The target was a DUF1036 domain-containing protein from Alphaproteobacteria.

Target sequence: MLAVSRGLRRKTARHIFGACLGAAFAALLATGEARAEFTVCNQTLDVVNLAVGQKVDNADQTDGWWTIGANQCVNVIKEELANRYIYIYATDVFGHAILTGATDMCIERRRFSIRGIDECWERGHIAAKFLEVDTLEQVRWTFFLTGNAP

Starting minibinder sequence: QFYFQMPEEMFQRLKQAMQENGGDGDDDDFDRLLEDYFDSRGDDDLRKFYEDRKESIRFFKQQFLNAQALLQ

This is the structural model for those sequences.
Amino acid sequence: MLAVSRGLRRKTARHIFGACLGAAFAALLATGEARAEFTVCNQTLDVVNLAVGQKVDNADQTDGWWTIGANQCVNVIKEELANRYIYIYATDVFGHAILTGATDMCIERRRFSIRGIDECWERGHIAAKFLEVDTLEQVRWTFFLTGNAP
Amino acid sequence: QFYFQMPEEMFQRLKQAMQENGGDGDDDDFDRLLEDYFDSRGDDDLRKFYEDRKESIRFFKQQFLNAQALLQ
């Protein structure tokens, strides 16, 4: 669908040199956005904040935050998945968890990158329950949030 | 609490199939498309993943058809 977004689309005046239109159109049709290797889509009516946990260089690491608007997707991990298990934690705009998880990992209220998942509180971080995602050894995975918890 | 998940290739196949059918397939058509996908892959773990989450994936189909946002 080309009813993008685009927003910019060059305003009409430039269409008069129509020869470039074909090339630009072909580039858009190349579906240039290959999906990232781990994509999270927010199909709820509210904004969602997302944190992710995974192994990086042989150590657990958590990173936050991605802010995902209603009906939007974000590319969270942009390399082929090397970890079978990926962990996610999601909140509403008030910081309330919206996914039920069982794995303690570390977060902060603001943007963060935290190495290690042990002793979050003692290290001055916040412990949160992350949901374990089993990717079944697939190299590309998509996760969809589809409604608010009651 | 409400979510789906699946391999990206499975999602793209479903999306393409819904676009080709004009979005009017029923649950039996949807199940047949997925069985064809699993057969072509020969992936028993992925088939079991689907069987264990069949209800959630069917719910996703409805959300995809309703929202239309992903298709524009």

All structures and effects described here were computed rather than measured, and real binding may differ.

## Variant 1: Y3V and F4L

Both edits lay in the binder's strand. Y3 had packed against target L99, L131 and F143, while F4 had paired its backbone with target F144 and rested on F144 and T146. Compared with the starting design, the first reference, the variant was predicted to impair binding. It could not be placed reliably on the target, perhaps because the smaller side chains covered less of this largely nonpolar surface.

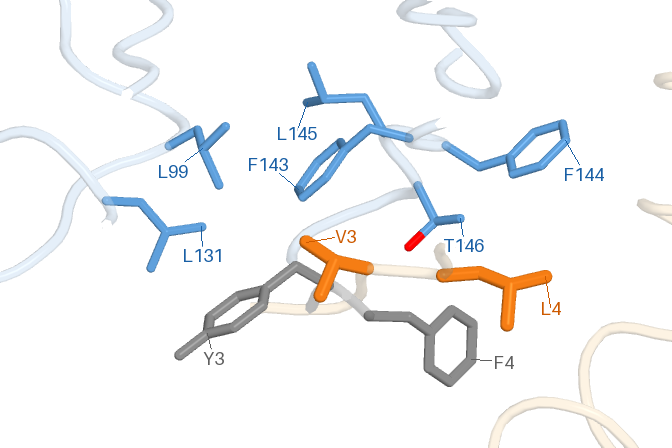
Y3V and F4L near target L99, L131, F143 and F144, with old side chains in gray, new ones in orange and target residues in blue. Here and below, any dashes link polar atoms that lie close in one sampled model; the discussion ignores those that don't recur across predictions.

## Variant 2: F4I and Q5L

These edits replaced the ring lying on target F144 and T146, and the glutamine that had hydrogen-bonded to target W141 and packed on W141 and F143. The pair was computed to be unfavorable. No dependable binding mode emerged. Leucine's inability to form a side-chain hydrogen bond may have contributed, as may the lost ring.

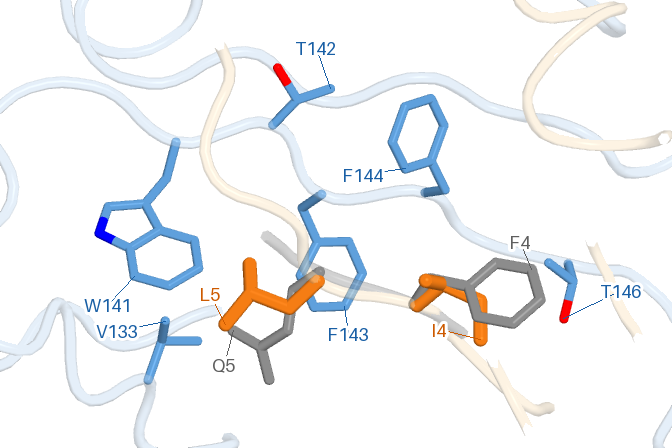
F4I and Q5L near target W141, F143, F144 and T146.

## Variant 3: F2Y and Y3L

Binder F2, just ahead of the strand, had made backbone hydrogen bonds to target T146 and touched T146 and N148; Y3 had covered target L99, L131 and F143. Together the edits were predicted to destabilize the complex severely. The binder's position became uncertain, possibly because leucine fitted that hydrophobic patch poorly, although F2Y could also have been responsible.

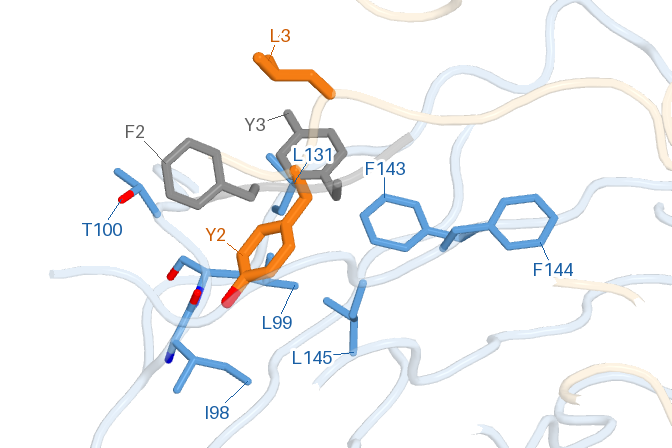
F2Y and Y3L, laid onto the reference pose, near target L99, L131 and F143.

## Variant 4: Y3F and F11K

One edit removed the hydroxyl from Y3, beside target L99, L131 and F143. The other put lysine in the binder's first helix, where F11 had packed on target F144. Binding was predicted to diminish sharply, and no reliable arrangement was found. A charge next to F144 seemed the more disruptive change, but the hydroxyl was not tested alone.

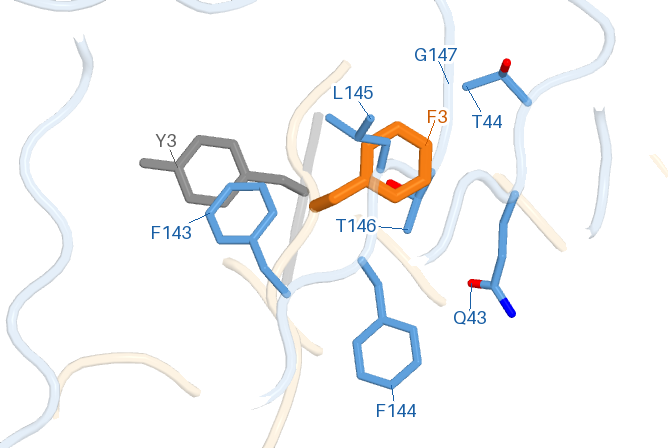
Y3F, laid onto the reference pose, near target F143, F144 and L145.

## Variant 5: E8K and Y37F

Binder E8, in the first helix, had formed a salt bridge with target R35, a hydrogen bond to T142 and a backbone pairing with R140. Binder Y37, in the second helix, had no persistent target contact. This variant was predicted to improve binding and became the reference.

K8 kept the backbone pairing, packed on target R140 and T142, and formed a salt bridge with target E37. Binder M6 gained a backbone hydrogen bond to T142, while binder F37 made no lasting contact. The new charge pair was a plausible cause, though an effect of Y37F on the binder's fold could not be excluded.

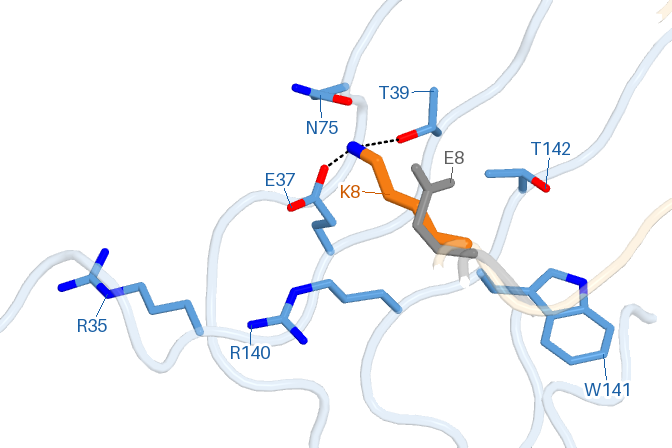
E8K near target R35, E37, R140 and T142.

## Variant 6: Q1L and D43M

The binder's terminal Q1 had grazed target I98 and T100, and its loop residue D43 had grazed target Q138. The edits were computed to be roughly neutral and were not kept. L1 packed on target I98, M43 found no regular partner, and binder L46 lost contact with Q138. Small gains and losses at the periphery may have offset each other.

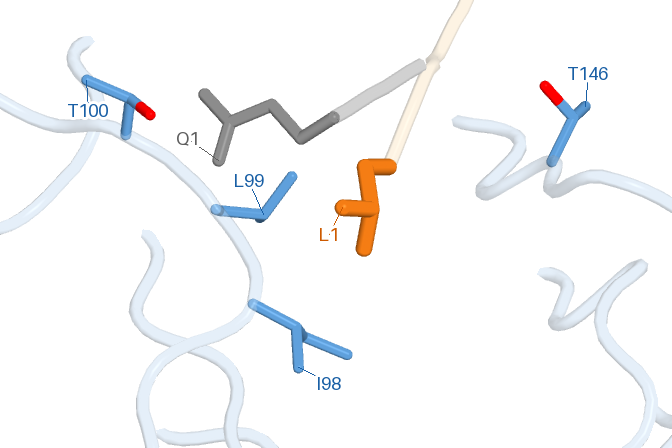
Q1L near target I98, L99 and T100.

## Variant 7: E9Q and Q63L

Binder E9, in the first helix, had packed and formed a salt bridge with target R140. Q63, in the fourth helix, had only brushed target Q43 and T146. The combination was predicted to destabilize the complex. L63 packed on T146 and made a backbone hydrogen bond to target Q43, but Q9 hardly reached R140, and M6 lost its added bond to T142. Removing the charge pair may have outweighed the new packing.

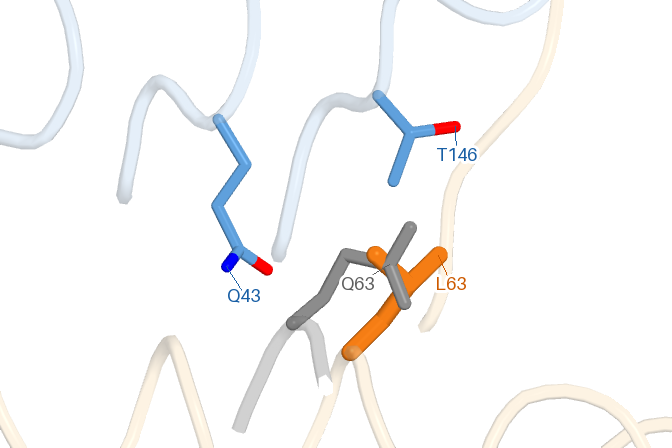
Q63L near target Q43 and T146.

## Variant 8: E9D and L71Q

These edits shortened the acid paired with target R140 and replaced binder L71, which had lightly touched target C73 from the chain's end. Predicted binding was essentially unchanged, and the reference stood. D9 preserved the salt bridge, suggesting that either acid could serve, and Q71 skimmed target N71. Binder K8 and F60 gained packing on target W141 and F144, respectively, while F4 lost its contact with T146 and M6 its added bond to T142.

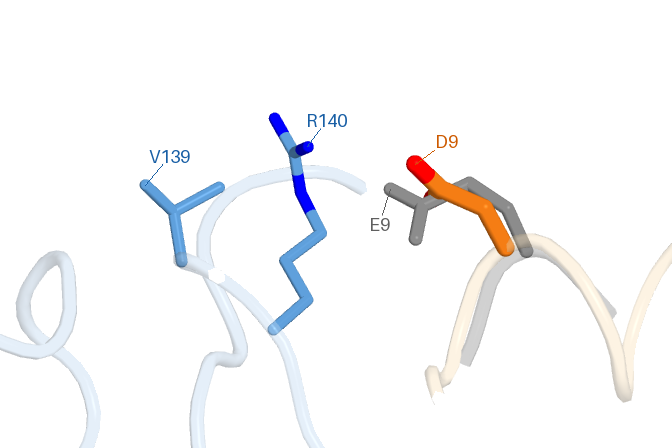
E9D near target V139 and R140.

## Variant 9: K8I and L71F

Binder K8 had bridged to target E37, paired its backbone with R140 and packed on R140 and T142; binder L71 had been marginally in contact with target C73. The two hydrophobic replacements were computed to be unfavorable. I8 retained only packing on R140, F71 had no stable contact, and M6 lost its added bond to T142. This supported a need for polar interactions at position 8.

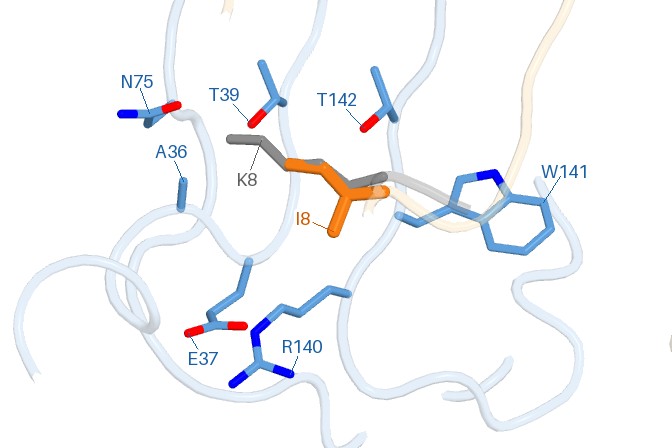
K8I near target E37, R140 and T142.

## Variant 10: P7N and R41L

P7, at the end of the binder's strand, had rested on target Q138 and W141, and binder loop residue R41 had hydrogen-bonded to Q138. The edits were predicted to impair binding greatly. The complex had no well-defined geometry. Proline may have both fixed the junction of strand and helix and offered W141 a nonpolar face, but the lost arginine bond could also have mattered.

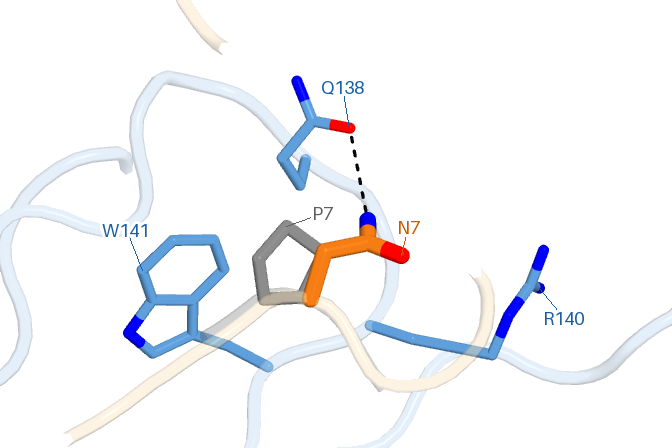
P7N near target Q138, R140 and W141.

## Variant 11: P7Y and F49Y

Both original residues had packed on target W141, with P7 also touching Q138 and F49, in the binder's third helix, touching L136. The tyrosine pair was computed to be strongly unfavorable, and its placement was unreliable. Extra bulk at position 7 or a hydroxyl at position 49 may have disturbed the fit around W141.

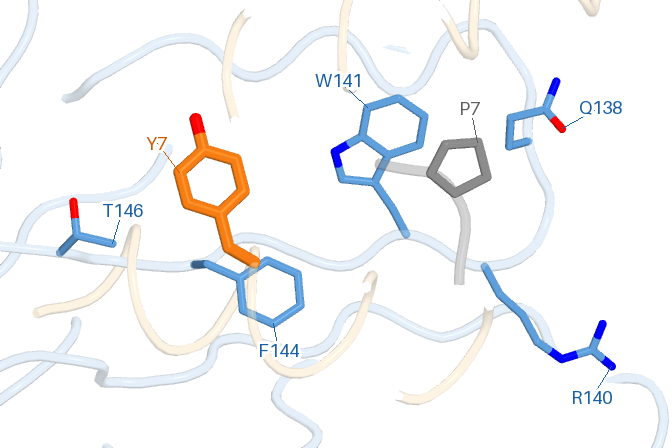
P7Y, laid onto the reference pose, near target Q138, R140 and W141.

## Variant 12: Q5F and F49I

Binder Q5 had hydrogen-bonded to target W141 and lain against W141 and F143, while F49 had packed on target L136 and W141. A large loss of stability was predicted for the complex, with no trustworthy binding mode. Phenylalanine may have crowded the strand, and isoleucine may have failed to fill the space left by F49.

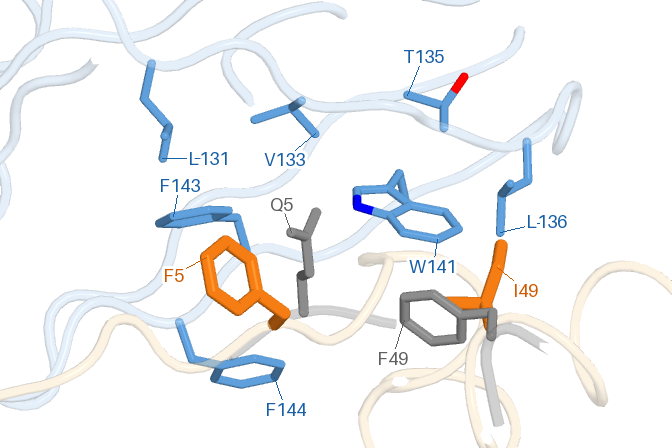
Q5F and F49I, laid onto the reference pose, near target L136, W141 and F143.

## Variant 13: F4S and F60Y

Binder F4 had lain across target F144 and T146, and F60, in a binder loop, had also packed on T146. These edits were predicted to diminish binding markedly. The binder's location was again unresolved. Serine probably gave up most of the packing at position 4, although the contribution of F60Y was unknown.

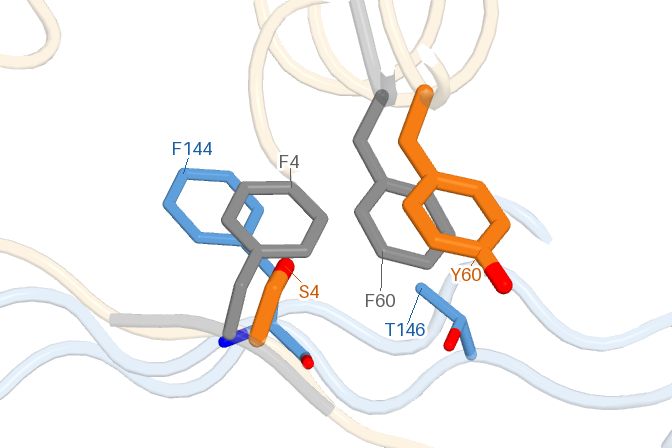
F4S and F60Y, laid onto the reference pose, near target F144 and T146.

## Variant 14: Q5S and D43N

These edits shortened the binder side chain hydrogen-bonded to target W141 and neutralized the loop aspartate that had brushed target Q138. The variant was predicted to boost binding and replaced the reference, carrying E8K and Y37F with it. S5 kept the hydrogen bond and the packing on W141 and F143, and N43 formed a hydrogen bond to the backbone of target L136. Serine may have done the same job with less bulk, while asparagine supplied a donor that aspartate lacked; either could have accounted for the gain.

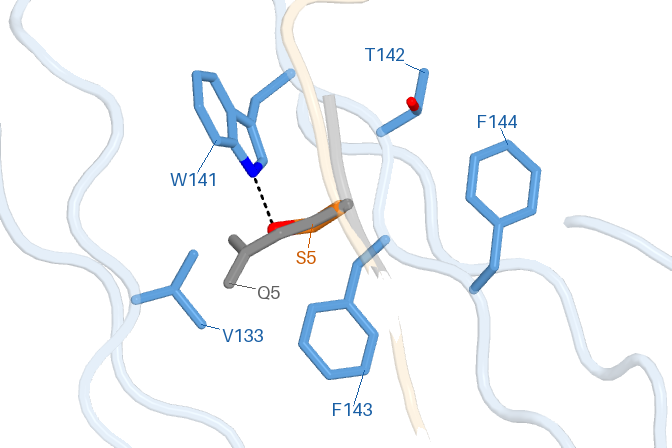
Q5S near target V133, W141 and F143.

## Variant 15: S5L and R41Q

In the reference, binder S5 had hydrogen-bonded to target W141 and packed on W141 and F143, while binder R41 had only just reached target Q138. The edits were predicted to impair binding severely.

L5 packed on target V133, W141 and F143 but lacked the hydrogen bond, and Q41 made no consistent contact. Binder M6 lost its added bond to T142, P7 its packing on Q138 and K8 its packing on T142, with K8 now close to the like charge of target R140. Leucine may have displaced the strand's end, consistent with the earlier hydrophobic edits at position 5.

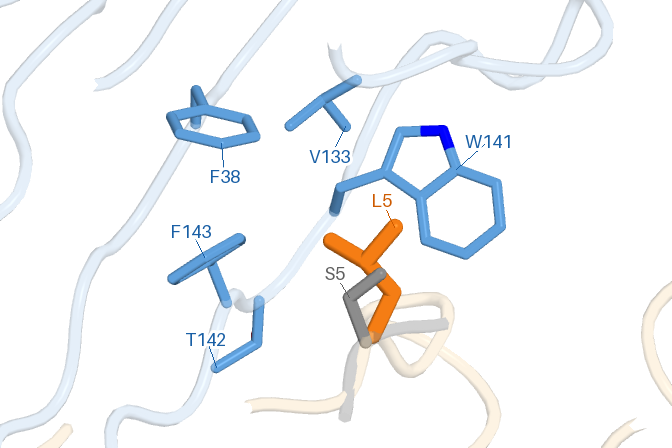
S5L near target V133, W141 and F143.

## Variant 16: F11Y and F60V

Binder F11 had packed on target F144, whereas F60 had no sustained target contact in this reference. The pair was computed to be unfavorable. Y11 still packed on F144, and V60 grazed it. Binder F2, M6 and K8 gained contacts with target P150, F144 and the A36 backbone, respectively, while M6 and K8 each lost one with T142. These mixed changes did not clearly explain the result.

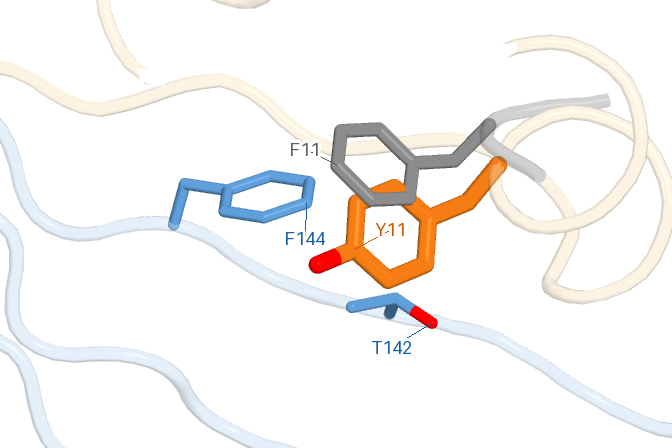
F11Y near target T142 and F144.

## Variant 17: F4Y and E9D

Binder F4 had paired its backbone with target F144 and packed on F144 and T146, while E9 no longer held a regular target contact. This variant was predicted to stabilize the complex, and both edits were kept.

Y4 preserved the phenylalanine's contacts and added a hydrogen bond to target Q43, and D9 restored the salt bridge with R140. Binder F60 regained packing on T146, although M6 and K8 each lost a contact with T142. The hydroxyl was an appealing explanation, since E9D had been part of a neutral variant, but the restored charge pair may have helped here.

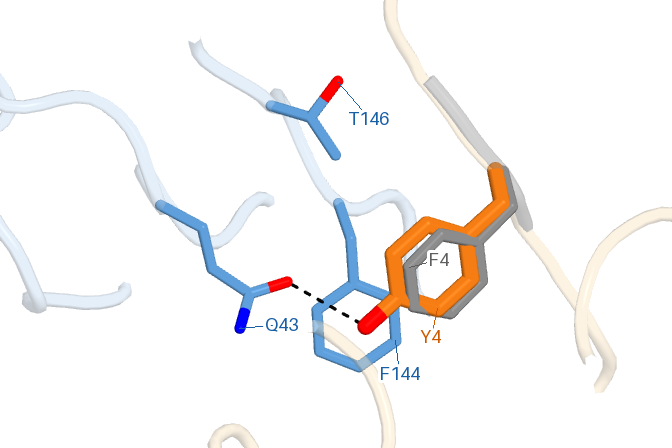
F4Y near target Q43, F144 and T146.

## Final design

Variant 17 was the best overall, combining F4Y, Q5S, E8K, E9D, Y37F and D43N. It was predicted to improve binding greatly over the starting design, and its modelled interface was well defined.

Final sequence: QFYYSMPKDMFQRLKQAMQENGGDGDDDDFDRLLEDFFDSRGNDDLRKFYEDRKESIRFFKQQFLNAQALLQ

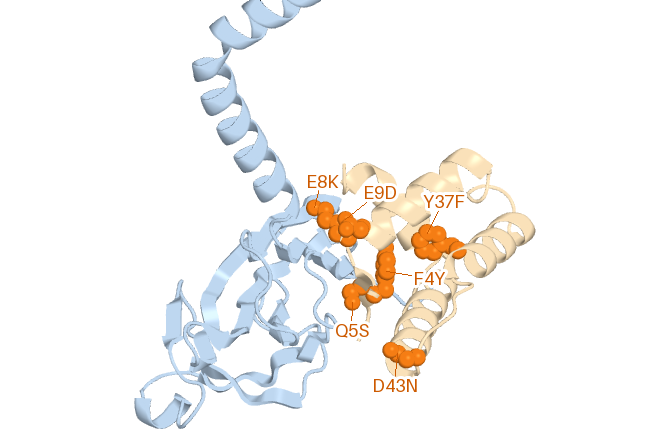
The final complex, with the target in pale blue, the binder in pale orange and side chains that differ from the start as orange spheres.

## What the predictions favored

The predictions favored a binder whose residues 2, 4, 6 and 8 paired their backbones with target T146, F144, T142 and R140. Because edits always came in pairs, the side-chain preferences were inferences. Position 3 favored tyrosine over target L99, L131 and F143. Position 4 favored an aromatic ring on F144 and T146, ideally tyrosine reaching target Q43, and position 5 a small polar residue bonding to W141. Lysine at position 8 and an acid at position 9 complemented target E37 and R140.

Binder P7 and F49 against target W141, and F11 against F144, were best left unchanged. The binder's F59, F60, Q63, A67, L70 and L71 completed the final interface around target C41, Q43, F144, T146 and P150. The predictions argued against losing the ring at position 3 or 4, placing large hydrophobic residues at position 5, removing the charge at position 8 or 9, and making position 11 more polar.